Engineer: The site on the bacterial Holliday junction resolvase RuvX is a helix rich in charged and polar side chains, beside a strand bearing isoleucine and tryptophan. A binder has to cover that mixed surface while compensating polar groups for the water they lose. Ours is a nanobody, numbered sequentially along its chain.

The target is: MLGEKIVLAIDPGSSKCGMALVRRDGAGELDLIWKSIVSTDNLVERIESAREEDEIHLLVIGNGTRSRPIVEELRDKLPGLGILVVDEKDTTMQARERYWQYHPRKGLWKFIPSTLRTPRDPVDDFVALILAERVLKA

The starting nanobody is: EVQLVESGGGLVQAGGSLRLSCAASGFTFSVYAMGWYRQAPGKQRVVVASISDDGDTNYPDSVKGRFTISRDNAKNTVYLQMNSLKPEDTAVYYCAKQTFRIGIVDHWGQGTQVTVSS

This is the structural model for those sequences.
Amino acid sequence: MLGEKIVLAIDPGSSKCGMALVRRDGAGELDLIWKSIVSTDNLVERIESAREEDEIHLLVIGNGTRSRPIVEELRDKLPGLGILVVDEKDTTMQARERYWQYHPRKGLWKFIPSTLRTPRDPVDDFVALILAERVLKA
Amino acid sequence: EVQLVESGGGLVQAGGSLRLSCAASGFTFSVYAMGWYRQAPGKQRVVVASISDDGDTNYPDSVKGRFTISRDNAKNTVYLQMNSLKPEDTAVYYCAKQTFRIGIVDHWGQGTQVTVSS
């Protein structure tokens, strides 16, 4: 019997980070809970707030150029939270393929303002989603 | 405990203006999207403005150009400037804290009445 596992994946950047919160349910199905782009300066606060909404079992962080200082800060400020650093090579190419195979779970009101979604670069939050999927499917 | 306290409602003549405020506490205000909703008697509560954590705004066509949402993260406060008010804007106005889940409000204020007379 598979247990529920919720991972928060982060595509680190110098000014902004991509984030995706993904659940694997007891049947092994993956659900995107949310994805977002956040200011790097707000990353720790955003993670702490996300942990209040859901029990997050693991942080998954891409190994990009900005990852080392971010990982160091997270280990210092959130020492009880597991961190897995993963290779993000080819994630931009894979984000295009995964977009067609993965859909956000709808919990939408009939009328949802577009400002509930942060403006983003085309792939940052999808890179985070791909990282989460790799970890949860491995 | 999350608290959202609206103020600034009242009676105003058509064509007039009001500014609503919502003081927030009990959560990390700066990382959450906030919204203003309204509910006229016998109708469903509907969004009239939303603002993301980084300041992007959105409005339905019915109020676009007349209403402006803003936030002050230092004061944990969200505002709604309402100009060129019409009688059909009469409603109870609610401040809303959203979750990180798209389209889900998890806390509402108690509401403030706005009445626009003709």
């Amino acid at each position: 019997m598979l247990g529920e596992k919720i991972v928060l994946a982060i595509d680190p950047g110098s000014s902004k980070c991509g984030m995706a919160l993904v659940r694997r349910d007891g049947a092994g199905e993956l659900d995107l809970i949310w994805k977002s782009i956040v200011s790097t300066d707000n990353l720790v606060e955003r993670i702490e707030s996300a942990r209040e909404e859901d029990e997050i079992h693991l942080l998954v962080i891409g190994n990009g150029t900005r990852s080392r200082p971010i990982v160091e800060e997270l280990r210092d400020k959130l020492p009880g939270l597991g961190i897995l650093v993963v290779d993000e090579k080819d994630t931009t190419m894979q984000a295009r393929e995964r977009y067609w195979q993965y859909h956000p779970r709808k919990g939408l009101w009939k009328f949802i303002p577009s400002t509930l979604r942060t403006p983003r670069d085309p792939v940052d939050d999808f890179v985070a989603l791909i990282l989460a999927e790799r970890v949860l499917k491995a | 405990e999350v608290q959202l306290v609206e103020s600034g409602g009242g009676l105003v003549q058509a064509g007039g203006s009001l500014r609503l405020s919502c003081a927030a506490s009990g959560f990390t205000f700066s990382v959450y999207a906030m919204g203003w909703y309204r509910q006229a008697p016998g109708k469903q509560r509907v969004v009239v403005a939303s603002i993301s954590d980084d300041g992007d705004t959105n409005y339905p066509d019915s109020v676009k150009g007349r209403f402006t949402i803003s936030r002050d993260n230092a004061k944990n406060t969200v505002y709604l400037q309402m100009n060129s008010l019409k009688p059909e804007d009469t409603a109870v106005y609610y401040c809303a804290k959203q979750t990180f889940r798209i389209g889900i409000v998890d806390h509402w204020g108690q509401g403030t009445q706005v009445t626009v007379s003709s």

Analyst: All structures and binding effects here are computed estimates, with no experimental test behind them. In the starting model, the binder's CDR1 rests on the target helix: Thr28 against Glu45, Val31 against Glu45 and Arg46, and Tyr32 against Ser49 and Glu53. From CDR3, Phe100 lies between the helix and target Trp34, with Arg101 alongside. Each mutant is compared with the parent, the best design so far.

Engineer: Is T99G worth pursuing for binding?

Analyst: No, it is predicted to bind far worse. Binder Thr99 in CDR3 only grazes target Glu53, yet the mutant has no reliable placement. The contacts don't explain this, though glycine may make the loop too flexible.

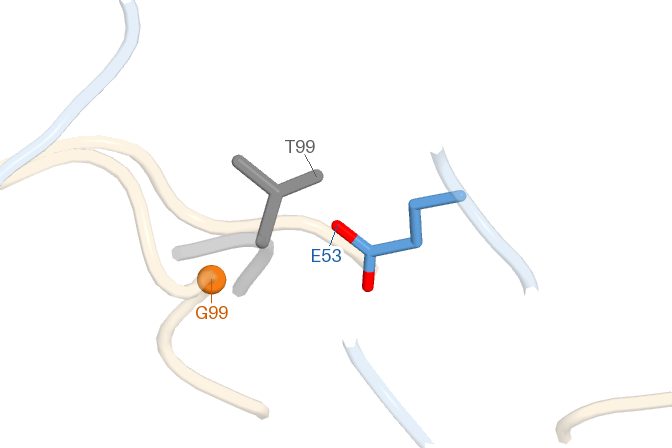
T99G near target Glu53, with the old side chain gray, the new one orange and target residues blue. Here and below, any dashes link polar atoms that lie close in one sampled model; the discussion ignores those that don't recur across predictions.

Engineer: Is T99H likely to make the binder stickier?

Analyst: No, it is expected to be far less sticky, again with no dependable pose. Since both removing and enlarging the side chain cost so much, the small, branched threonine may help shape CDR3.

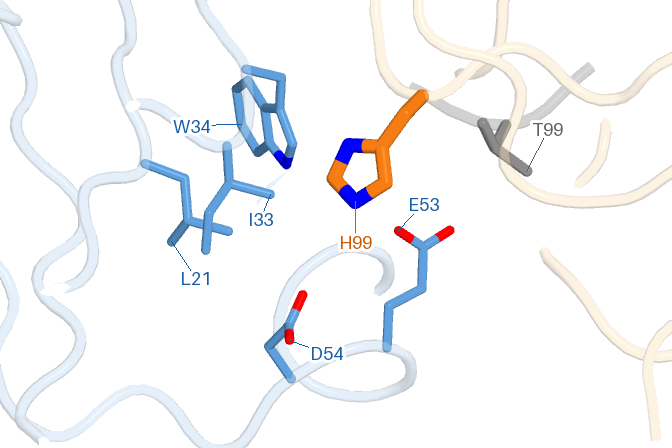
T99H with target Leu21, Ile33, Trp34, Glu53 and Asp54.

Engineer: What does F100T do to affinity?

Analyst: It sharply reduces predicted affinity. Binder Phe100 nestles against target Trp34, Arg46, Ser49, Ala50 and Glu53, and its backbone hydrogen-bonds to Glu53. With threonine the docking becomes uncertain, probably because so short a side chain cannot fill the ring's space.

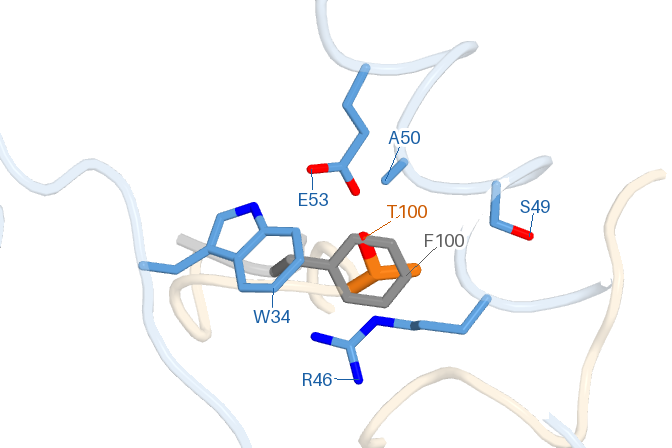
F100T laid onto the parent's pose, among target Trp34, Arg46, Ser49, Ala50 and Glu53.

Engineer: What happens to binding with N58L+R101D?

Analyst: Modelled binding decreases greatly. In the parent, CDR2's Asn58 just brushes target Ser114, while binder Arg101 lies against target Ile33 and forms salt bridges with Glu53 and Asp54. The mutant finds no convincing pose. Aspartate facing those acids would plausibly be repelled, but the two swaps aren't separated.

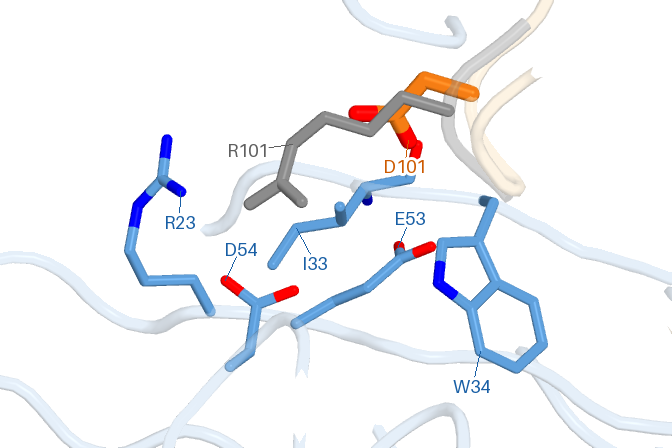
R101D laid onto the parent's pose, near target Arg23, Ile33, Trp34, Glu53 and Asp54.

Engineer: Say whether I102P hurts or helps binding.

Analyst: It helps, according to the prediction, and this mutant becomes the parent. Binder Ile102 in CDR3 has no consistent target contact, whereas proline lightly touches target Trp34 and the pose shifts. That touch seems too small to explain the gain. Proline restricts the backbone, so it may hold the neighbouring Phe100 and Arg101 in a useful arrangement.

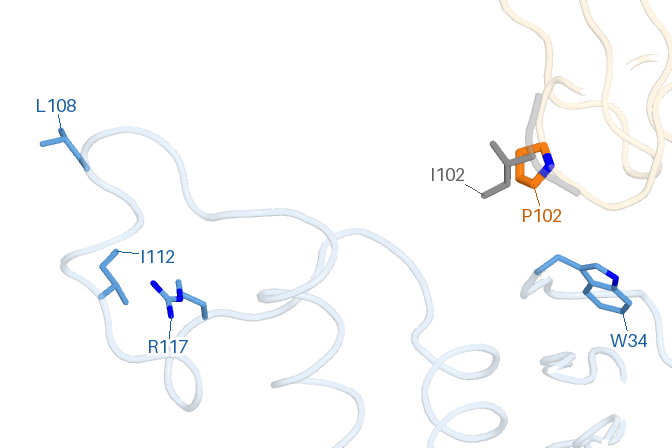
I102P with target Trp34, Leu108, Ile112 and Arg117.

Engineer: Say what S30Y+R101S does to the interaction.

Analyst: It loosens the computed interaction severely, leaving the binding geometry unresolved. Binder Ser30 in CDR1 only skims target Asn42 and Glu45, while Arg101 pairs with target Glu53 and Asp54. Serine has neither the reach nor the charge for those salt bridges, a likely cause, although the tyrosine may contribute.

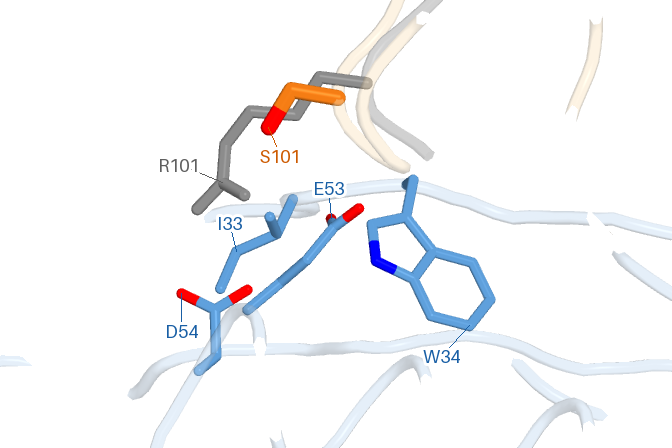
R101S laid onto the parent's pose, beside target Ile33, Trp34, Glu53 and Asp54.

Engineer: Is the F100Y mutant worth pursuing?

Analyst: No, its predicted binding is far worse, and no trustworthy pose emerges. Tyrosine adds only a hydroxyl to the ring lodged between target Trp34 and the helix. That space may lack room or a hydrogen-bond partner for it. Together with the threonine result, this suggests a close fit to phenylalanine.

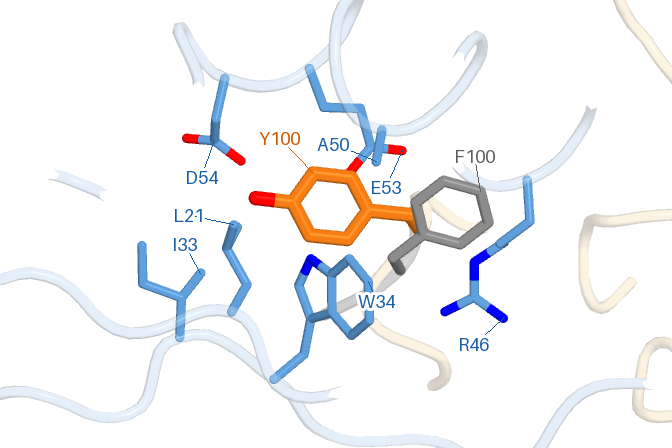
F100Y laid onto the parent's pose, with target residues including Trp34, Arg46, Ala50 and Glu53.

Engineer: Is T28D likely to make the nanobody stickier?

Analyst: No, the prediction is much less sticky. Binder Thr28 rests against target Glu45, and with aspartate there the nanobody cannot be placed reliably. Repulsion between neighbouring carboxylates is the natural inference.

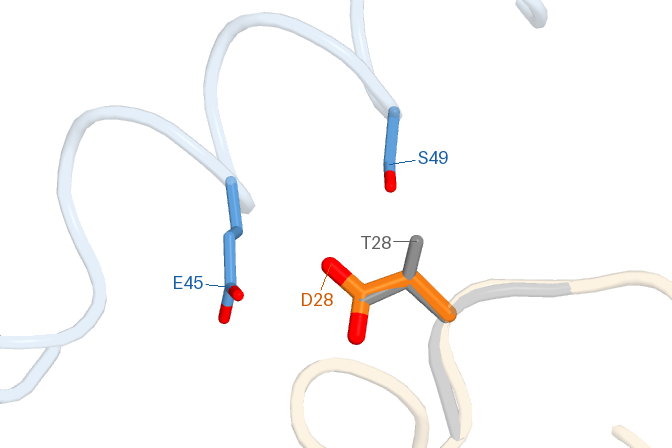
T28D laid onto the parent's pose, near target Glu45 and Ser49.

Engineer: What does T28I+D56S do to affinity?

Analyst: It raises predicted affinity, and both swaps carry forward. Binder Ile28 still leans on target Glu45, perhaps covering the glutamate's nonpolar stem better than threonine does. Position 56 in CDR2 makes no lasting contact before or after. Elsewhere, binder Val31 gains packing against target Asn42, and the binder's own Asp54 loses a salt bridge with target Lys16. Shedding a negative charge might also suit this acidic site, so neither swap can take sole credit.

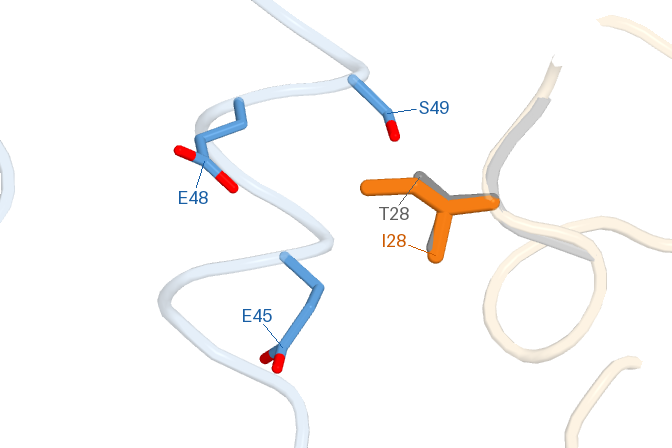
T28I with target Glu45, Glu48 and Ser49.

Engineer: Suppose S30K goes in. What happens to binding?

Analyst: Computed binding increases, and Lys30 joins the parent. Binder Ser30 has no stable contact in this background. Lysine lies along target Asn42 and Glu45, hydrogen-bonding to the first and forming a salt bridge with the second. Its length and positive tip appear well matched to this end of the helix.

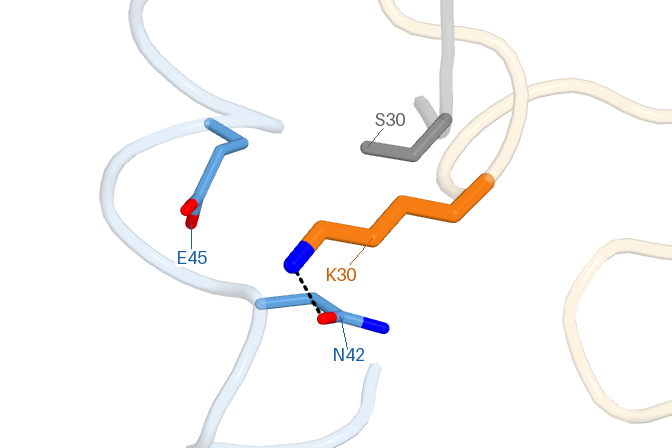
S30K with target Asn42 and Glu45.

Engineer: Does I28T+R101N hurt or help?

Analyst: It hurts predicted binding badly. Binder residue 28 leaves target Glu45 and only grazes Ser49. Asn101 hydrogen-bonds to the backbone of target Ile33 and meets Trp34, but arginine's salt bridges are gone. The pose shifts, bringing binder Asp53 against target Val38, Ser39 and Asn42, while the hydrogen bonds from binder Lys30 and the Phe100 backbone disappear. The new contacts apparently cannot repay those losses, though each swap's share is unclear.

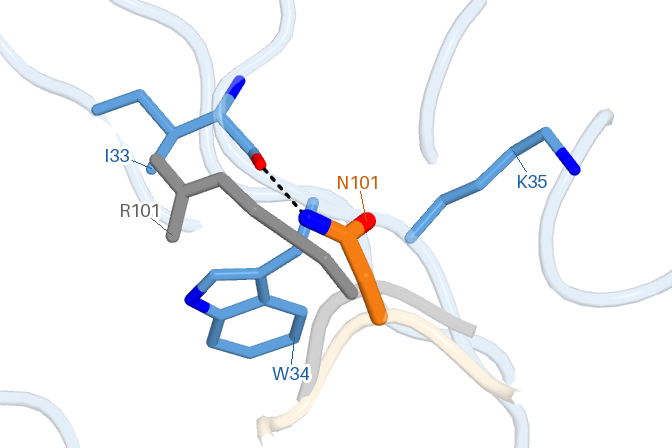
R101N with the old binder laid onto the new pose, near target Ile33, Trp34 and Lys35.

Engineer: Say what K30Y does to the interaction.

Analyst: It loosens the modelled interaction. Tyrosine keeps the packing against target Asn42 and Glu45 but lacks lysine's hydrogen bond and salt bridge. Binder Tyr32 also loses its hydrogen bond to target Glu53. Lysine's advantage therefore seems to depend on its charged tip.

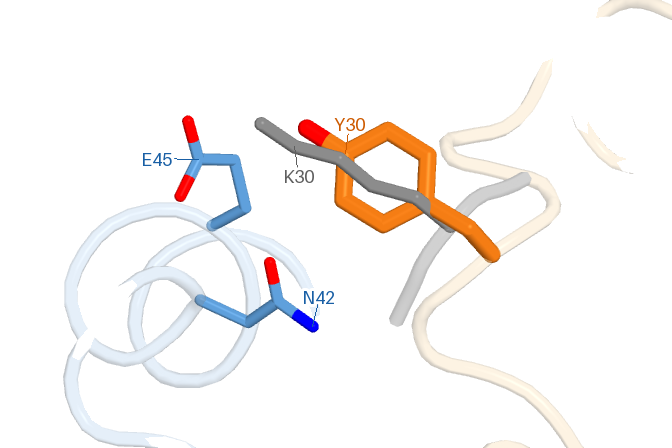
K30Y with target Asn42 and Glu45.

Engineer: Is Y32N+R101N worth pursuing?

Analyst: No, it is expected to bind far worse. Binder Tyr32 lies on target Ser49 and hydrogen-bonds to Glu53. In the shifted pose, Asn32 bonds to Ser49 instead, and Asn101 bonds to the backbone of target Ile33 in place of arginine's salt bridges. Neither engages target Glu53, which suggests that short, neutral amides serve this acidic patch poorly.

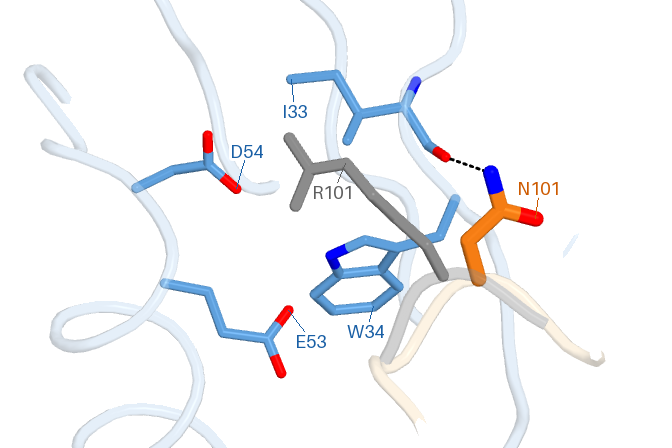
R101N with target Ile33, Trp34, Glu53 and Asp54.

Engineer: Is Y32R likely to make the binder stickier?

Analyst: No, predicted binding is about the same, so the parent keeps Tyr32. Arginine hydrogen-bonds to the backbone of target Ser49 and forms salt bridges with Glu52 and Glu53, while binder Thr99 settles against Glu53. The cost of desolvating and ordering a flexible, charged side chain may cancel those gains.

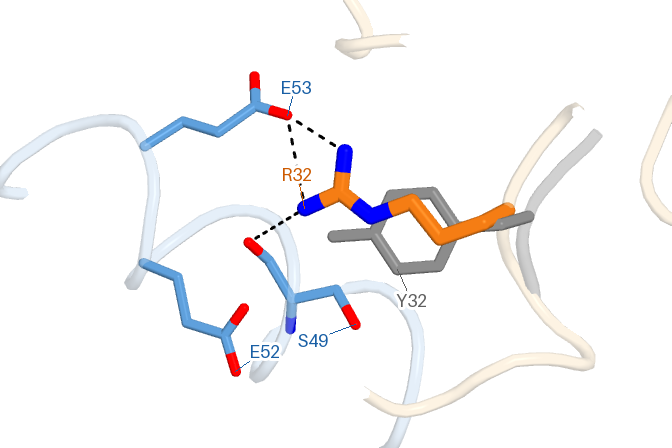
Y32R with target Ser49, Glu52 and Glu53.

Engineer: What does Y32N alone do to affinity?

Analyst: It reduces computed affinity. Binder Asn32 scarcely reaches target Ser49 and makes no bond to Glu53, so it is probably too short, where tyrosine and arginine both span the gap. The loss is smaller than with Y32N+R101N, which points to a separate cost for replacing Arg101.

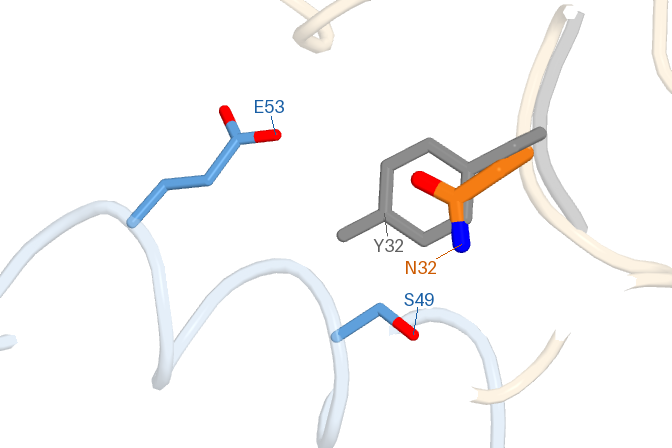
Y32N with target Ser49 and Glu53.

Engineer: What happens to binding with D53I+R101H?

Analyst: Predicted binding falls steeply, with no well-defined pose. Binder Asp53 in CDR2 has only glancing contact with target Val38 and Arg46. At binder position 101, histidine is shorter than arginine and mostly neutral, so it probably cannot sustain the salt bridges to target Glu53 and Asp54. The isoleucine may add to the damage.

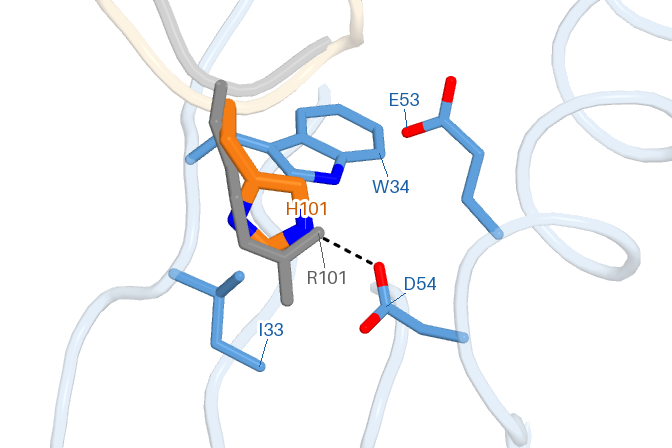
R101H with target Ile33, Trp34, Glu53 and Asp54.

Engineer: Which design ranks highest overall?

Analyst: The one carrying T28I+S30K+D56S+I102P. It is predicted to bind far better than the start, and its interface is modelled with confidence.

Its sequence is: EVQLVESGGGLVQAGGSLRLSCAASGFIFKVYAMGWYRQAPGKQRVVVASISDDGSTNYPDSVKGRFTISRDNAKNTVYLQMNSLKPEDTAVYYCAKQTFRPGIVDHWGQGTQVTVSS

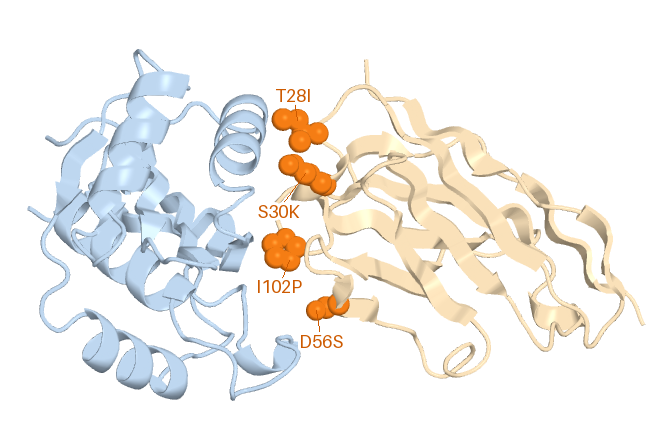
The whole final complex, with the target pale blue, the binder pale orange and side chains that differ from the start as orange spheres.

Engineer: What does this target want from a binder?

Analyst: The predictions favor phenylalanine at binder position 100, fitted between target Trp34 and the helix, and arginine at 101, reaching target Glu53 and Asp54. Threonine at 99 and proline at 102 flank them, perhaps supporting the loop's shape.

In CDR1, they favor lysine at 30 for target Asn42 and Glu45, and a long hydrogen-bond donor at 32, tyrosine or arginine, for target Glu53. Binder Ile28 and Val31 supply nonpolar packing along the helix, although isoleucine's gain is seen only alongside D56S and Val31 is never varied.

They argue against an acid at binder position 28, asparagine at 32, glycine or histidine at 99, and shrinking or hydroxylating the ring at 100. Every mutant lacking Arg101 also fares far worse, always with a second swap present. Added positive charge should be judged position by position, since new salt bridges accompany better predicted binding at 30 and no gain at 32.